Engineer: The target is the S1 motif domain of polyribonucleotide nucleotidyltransferase from Finegoldia magna, a member of a well-known RNA-binding fold. The binder is an 86-residue minibinder.

Target sequence: GEKYLGRVTKIMNFGAFVEILPGKEGLLHISNIAHERTNKVEDVLKENDEIMVKLMDIDDQGKMTLSRK

Starting design: GRRVTREEAYREFKEIADEYADAFREFIVNPDVEDELNAEANRRIDRAIERLERSLSRDELEDIVADIWWDAYAEVKRELREEEER

Engineer: How does the starting design sit?

Analyst: A caution first: the structures are modelled and the outcomes are computed from them, not measured in a binding experiment. In the model, helix 3 of the binder covers most of the site. Its W70 lies over target F17, G26, L27, K63 and M64. Y73 hydrogen-bonds to target T9 and E25, D67 and D71 form salt bridges with target K63, and K77 pairs with target E25. A66 and W69 touch target F14. From helix 1, F24 and F27 cover target M12, while F27 and I28 lie against target K10. Helix 2 adds N42, against target N13.

Engineer: Take F to Y at position 27, in helix 1, with A to M at position 66, in helix 3. What happens?

Analyst: Predicted binding is stronger, so this mutant becomes the template. Y27 keeps its backbone hydrogen bond to target K10, and its side chain gains hydrogen bonds to target E47 and the backbone of target I11. M66 reaches target M12, F14, L27 and H29, where A66 met only F14. A longer apolar side chain probably fills this patch better, but the two mutations are not separated.

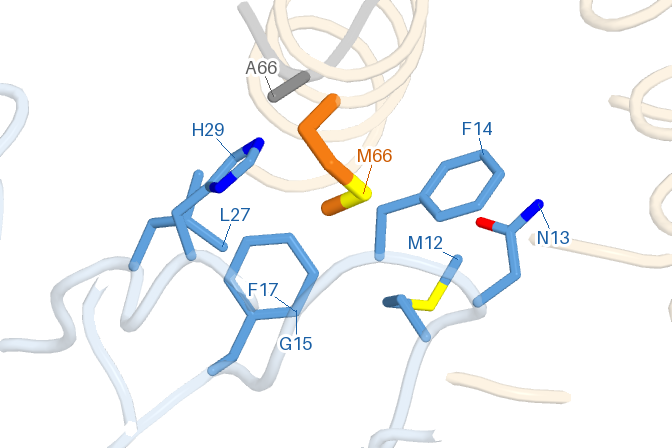
A66M beside target M12, F14, L27 and H29, with the old side chain in gray, the new one in orange and the target's residues in blue. These views use one predicted model apiece and draw its polar contacts as dashes; only those that persist from model to model count as bonds in the text.

Engineer: Next, I to Y at position 49 in helix 2, and Y to L at position 73 in helix 3?

Analyst: This is a much poorer predicted binder, and the template stands. In the template, I49 touches target F14, while Y73 hydrogen-bonds to target T9 and lies against F17 and E25. The mutant has no reliable modelled placement, so its new contacts can't be read. Leucine cannot replace tyrosine's hydrogen bond, which may be part of the problem, though I49Y could also contribute.

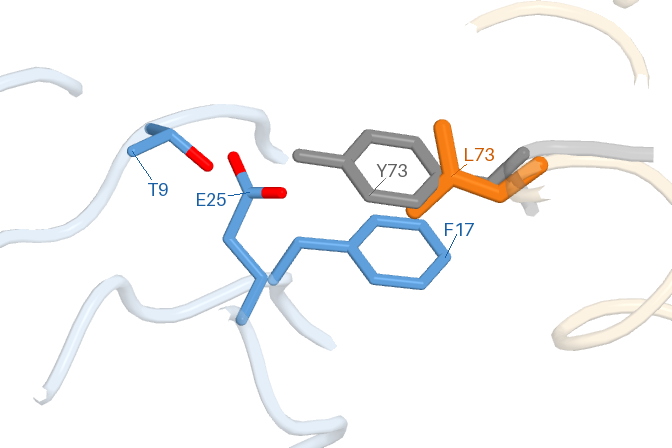
Y73L near target T9, F17 and E25.

Engineer: And Y to A at position 27, together with P to D at position 31 in the loop after helix 1?

Analyst: Predicted binding is essentially unchanged, and the template is kept. A27 loses the hydrogen bonds to target K10, I11 and E47, leaving only a faint touch on K10. Position 31 has no steady contact before or after. I28 also leaves K10, while M66 gains target G15. The contacts don't explain why such losses cost so little.

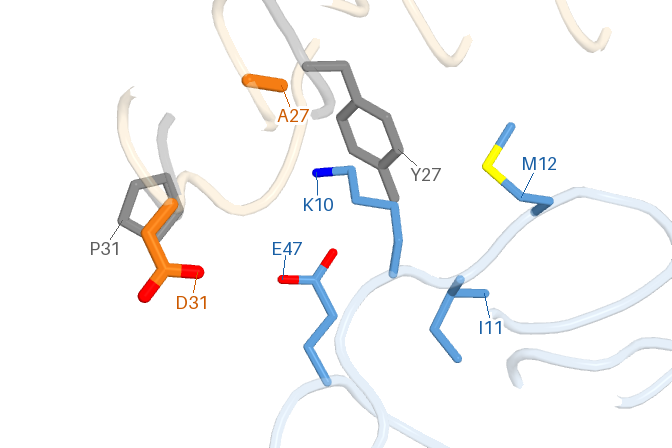
Y27A and P31D, with target K10, I11, M12 and E47.

Engineer: What about N to I at position 42, in helix 2, and Y to I at position 73?

Analyst: Predicted binding is much weaker, so the template remains. N42 had been against target N13, and Y73 had its hydrogen bond to target T9 and its packing on F17 and E25. Again the model finds no dependable placement. Isoleucine, like leucine, lacks the polar group for the T9 bond, a plausible but unisolated cause.

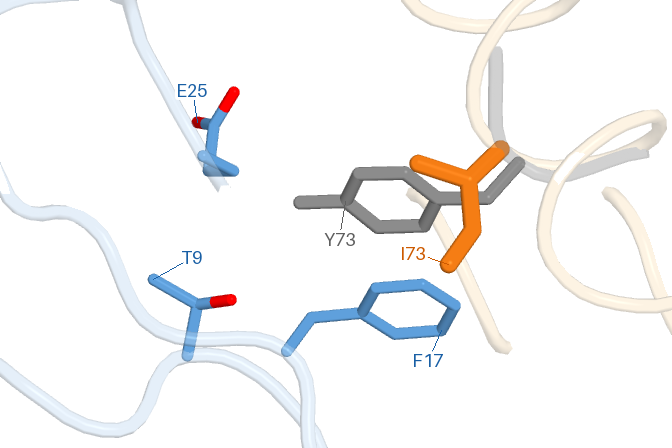
Y73I laid onto the earlier design's pose, near target T9, F17 and E25.

Engineer: Now a single mutation in helix 3: E to D at position 62.

Analyst: The mutant is a poorer predicted binder; the template doesn't change. E62 touches target F14 and forms a salt bridge with target R37, whereas D62 has no steady contact. Aspartate has the same charge but is shorter, so reach is the likely issue. Y27 also loses target E47, and N42 and I49 lose their loop contacts.

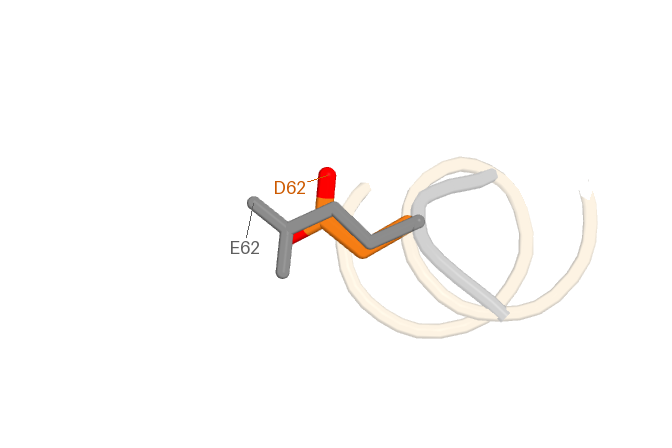
E62D, with the old binder laid onto the new pose and no target residue close enough to draw.

Engineer: How does W to F at position 70 fare alongside A to Q at position 74, both in helix 3?

Analyst: It is a better predicted binder and the new template. F70 still covers target F17, G26, L27 and K63, giving up M64 and adding E25. Q74 only brushes target E25, where A74 had no contact. A smaller aromatic ring seems to suit this surface, though Q74 may share the credit.

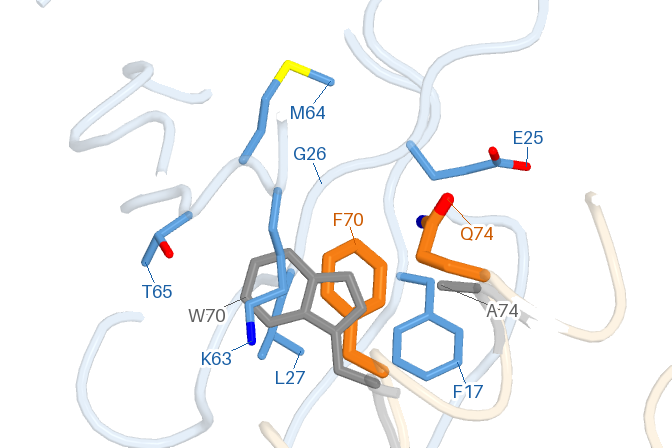
W70F and A74Q near target F17, E25, G26, L27 and K63.

Engineer: From that template, D to M at position 63 and D to E at position 67, again in helix 3?

Analyst: Predicted binding strengthens again, and this mutant is the new template. D63 hydrogen-bonds to target H29 and packs against it; M63 gives up that bond but covers both L27 and H29. E67, like D67, makes only light contact with target K63 and L27. Apolar methionine probably suits L27 better than a charged aspartate, but the pair was changed together.

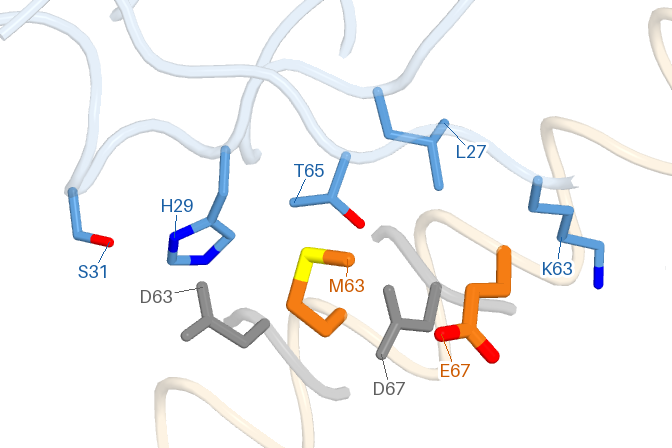
D63M and D67E near target L27, H29 and K63.

Engineer: Y to Q at position 73, with K to R at position 77, one turn further along helix 3?

Analyst: Predicted binding is weaker, and the template holds. Q73 keeps the hydrogen bond to target E25 and the contact with F17, but loses its packing on K10 and E25. R77 preserves the salt bridge with E25. The missing aromatic ring is the likelier cost, although Q74 also drops its bond to E25.

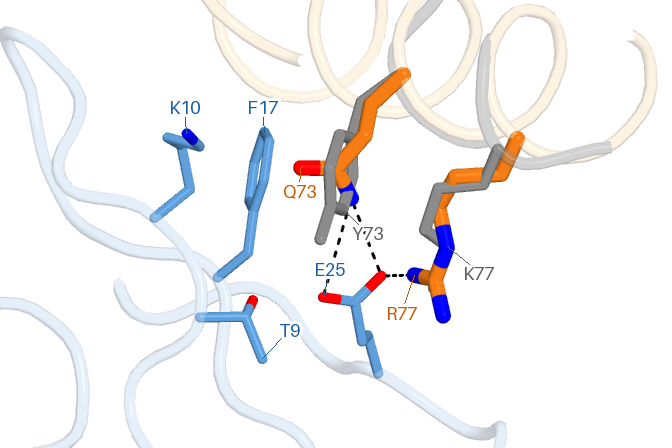
Y73Q and K77R near target T9, K10, F17 and E25.

Engineer: What do F to L at position 70 and Q to L at position 74 do together?

Analyst: They make a poorer predicted binder, so neither is carried forward. F70 covers target F17, E25, L27 and K63; L70 holds only F17. Q74's hydrogen bond to target E25 shrinks to a light touch with L74. Lost aromatic surface and lost polarity could both matter, and this pair can't rank them.

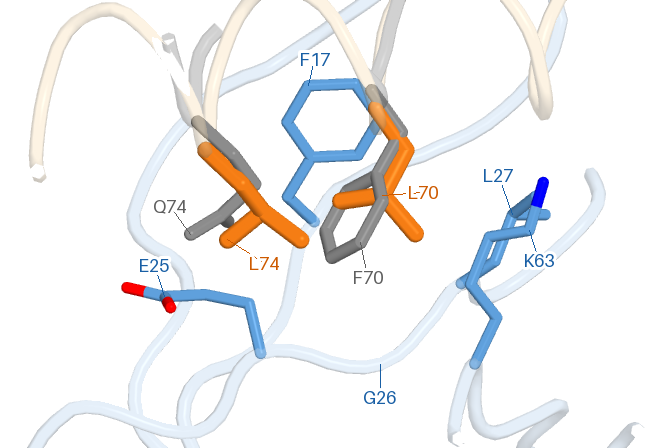
F70L and Q74L near target F17, E25, L27 and K63.

Engineer: Consider M to A at position 63 and D to L at position 71, both in helix 3.

Analyst: Predicted binding drops, and the template stays. A63 retains only a slight touch on target H29 and leaves L27. L71 ends the salt bridge with target K63, although E67 now forms one there. Alanine's small size and leucine's missing charge are both reasonable suspects.

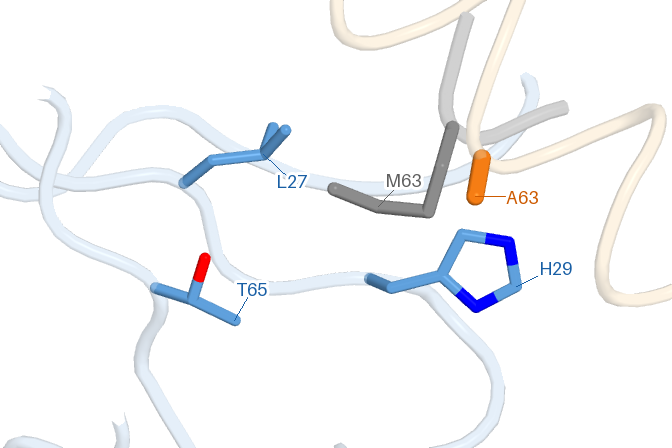
M63A near target L27, H29 and T65.

Engineer: Over to helix 1: F to L at position 24 and I to V at position 28.

Analyst: The mutant is a much poorer predicted binder, leaving the template in place. F24 packs against target M12, and I28 against target K10, with a backbone hydrogen bond as well. L24 and V28 have no steady contact at all. Both replacements are smaller, which may loosen this end, but their shares are unknown.

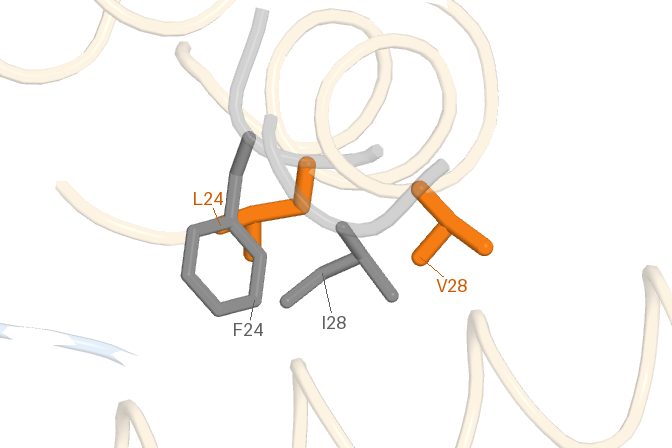
I28V and F24L, with the old binder laid onto the new pose and no target residue close enough to draw.

Engineer: Does E to A at position 15, earlier in helix 1, matter?

Analyst: Hardly: predicted binding is about the same, and the template is retained. Neither E15 nor A15 has a steady target contact, which fits a position away from the interface.

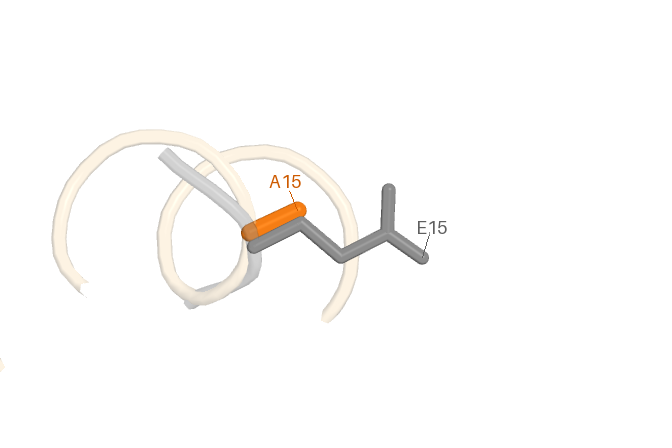
E15A, with no target residue close enough to draw.

Engineer: Then D to K at position 71 with Q to R at position 74?

Analyst: Predicted binding is weaker; the template is unchanged. K71 loses the salt bridge with target K63, and R74 trades its hydrogen bond with E25 for light contact with target Q61 and G62. Putting a positive charge near K63 is probably unfavorable, even though E67 picks up a salt bridge there.

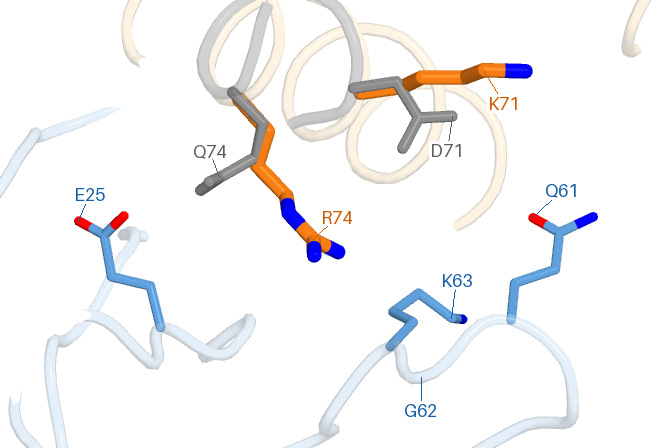
Q74R and D71K near target E25, Q61, G62 and K63.

Engineer: E to H at position 62 and D to T at position 71?

Analyst: A poorer predicted binder, so the template carries on. H62 still covers target F14 and H29 but loses its hydrogen bond to H29. T71 keeps a hydrogen bond to target K63 in place of the salt bridge. Losing negative charge beside K63 may weaken the attraction, but I28 and Q74 also lose hydrogen bonds.

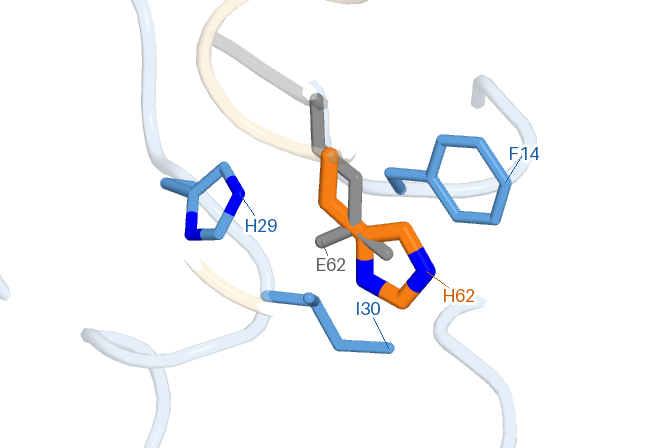
E62H near target F14, H29 and I30.

Engineer: Let's look at M to Y at position 66 with D to Q at position 71.

Analyst: Predicted binding is much weaker, and the template is kept. M66 sits among target M12, F14, G15, A16 and F17, while D71 holds K63. No trustworthy placement emerges for the mutant. Tyrosine's bulky, rigid ring may not fit where flexible methionine does, but the pair leaves this unproven.

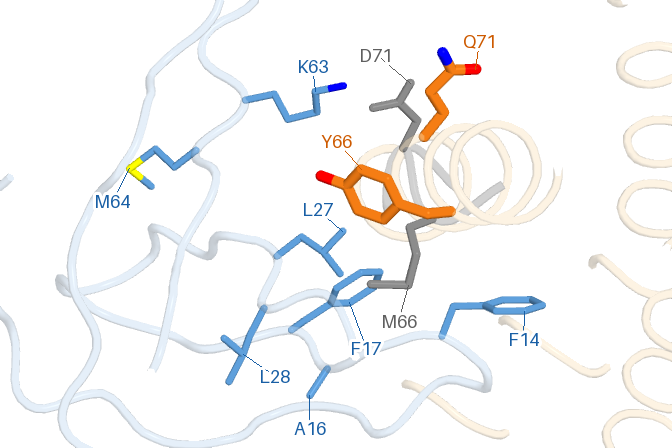
M66Y and D71Q near target F14, A16, F17, L27 and K63.

Engineer: D to L at position 35, in a loop?

Analyst: There is no real change in predicted binding, and the template stays put. Position 35 has no steady target contact with either side chain, so a muted response is unsurprising.

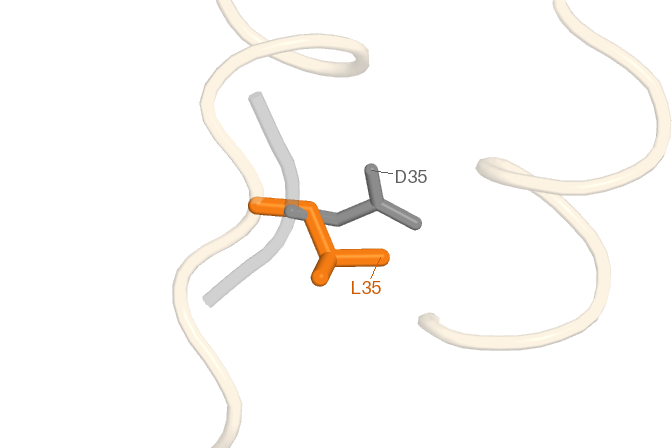
D35L, with no target residue close enough to draw.

Engineer: Now D to H at position 59 and E to L at position 62, near the start of helix 3.

Analyst: This is a far poorer predicted binder, and the template remains. The binder's D59 packs against target H29, and E62 both touches F14 and hydrogen-bonds to H29. The model gives the mutant no dependable placement. Both mutations remove negative charge, and leucine cannot make E62's hydrogen bond; either may contribute.

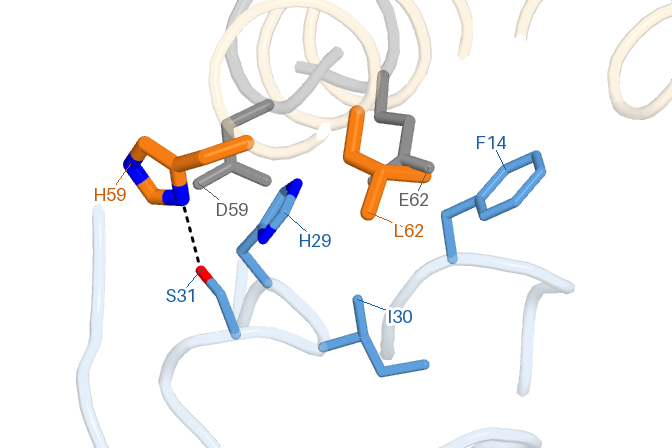
E62L and D59H near target F14, H29, I30 and S31.

Engineer: And W to Q at position 69 in helix 3, on its own?

Analyst: Predicted binding is stronger, making this mutant the template. Q69 keeps W69's contact with target M12 and adds a hydrogen bond to target N13. A polar side chain plausibly suits that polar neighbor. M66 moves from M12 to H29, and E67 ends up near the target's D59, a like charge that offers no obvious benefit.

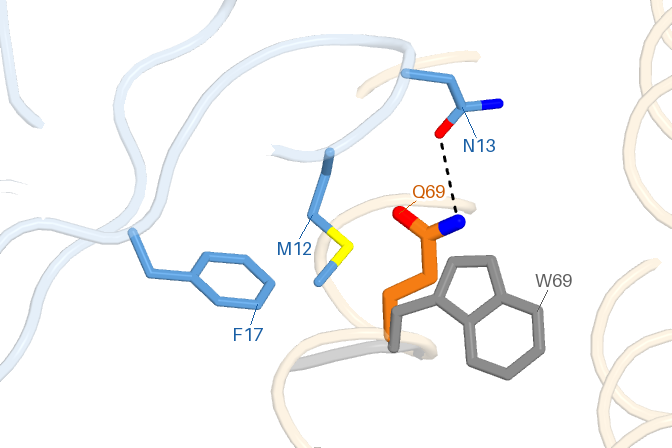
W69Q near target M12, N13 and F17.

Engineer: With Q69 in place, what about M to L at position 63 and F to L at position 70?

Analyst: The result is a poorer predicted binder, and the template stands. L63 only grazes target L27 and H29. L70 keeps F17, E25 and L27 but loses K63. Reduced side-chain reach and the missing aromatic ring may both count. Y73 also loses its hydrogen bond to E25.

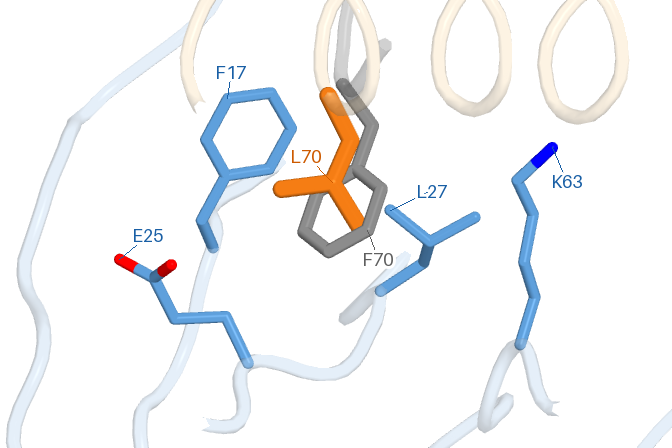
F70L near target F17, E25, L27 and K63.

Engineer: Which design is the overall best, then?

Analyst: The W69Q mutant. It carries F27Y, D63M, A66M, D67E, W69Q, W70F and A74Q, and its predicted binding is much stronger than the starting design's.

Final design: GRRVTREEAYREFKEIADEYADAFREYIVNPDVEDELNAEANRRIDRAIERLERSLSRDELEMIVMEIQFDAYQEVKRELREEEER

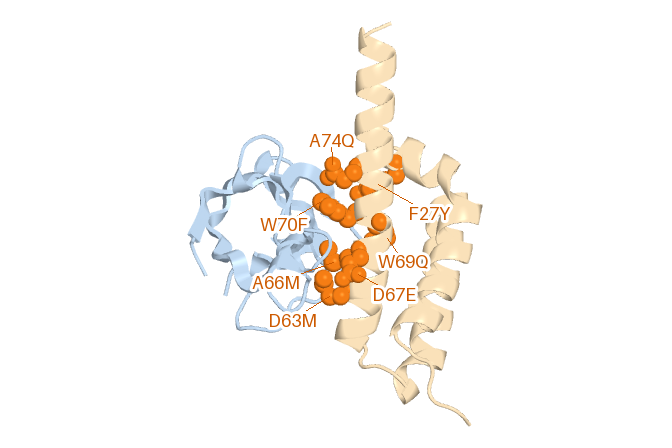
The whole final complex, with the target in pale blue, the binder in pale orange and the side chains that differ from the start as orange spheres.

Engineer: What does this target want from a binder?

Analyst: The predictions favor a helix that sets apolar and aromatic side chains over F17, L27 and H29, with polar and charged ones around them. At position 70 they favor phenylalanine: it came in with a gain, and both pairs containing leucine there lost. Methionine is favored at 63 and 66; alanine and leucine at 63, and tyrosine at 66, all appeared in weaker pairs.

Position 73 favors tyrosine, which offers both a ring and a hydrogen bond to T9 or E25. Leucine, isoleucine and glutamine there all came with losses, though always beside another mutation. At 71, aspartate opposite K63 looks best, since every pair replacing it was weaker. Glutamine at 74 and lysine at 77 both engage E25, but neither was tested alone.

The clearest evidence comes from single mutations: glutamate at 62 is favored over the shorter aspartate, and glutamine at 69 over tryptophan. On helix 1, keep F24 and I28 against M12 and K10, because trimming both was costly. Tyrosine at 27 looks less critical, as the pair containing alanine there scarcely mattered. Avoid positive charge facing K63, and expect little from positions such as 15 and 35, which don't touch the target.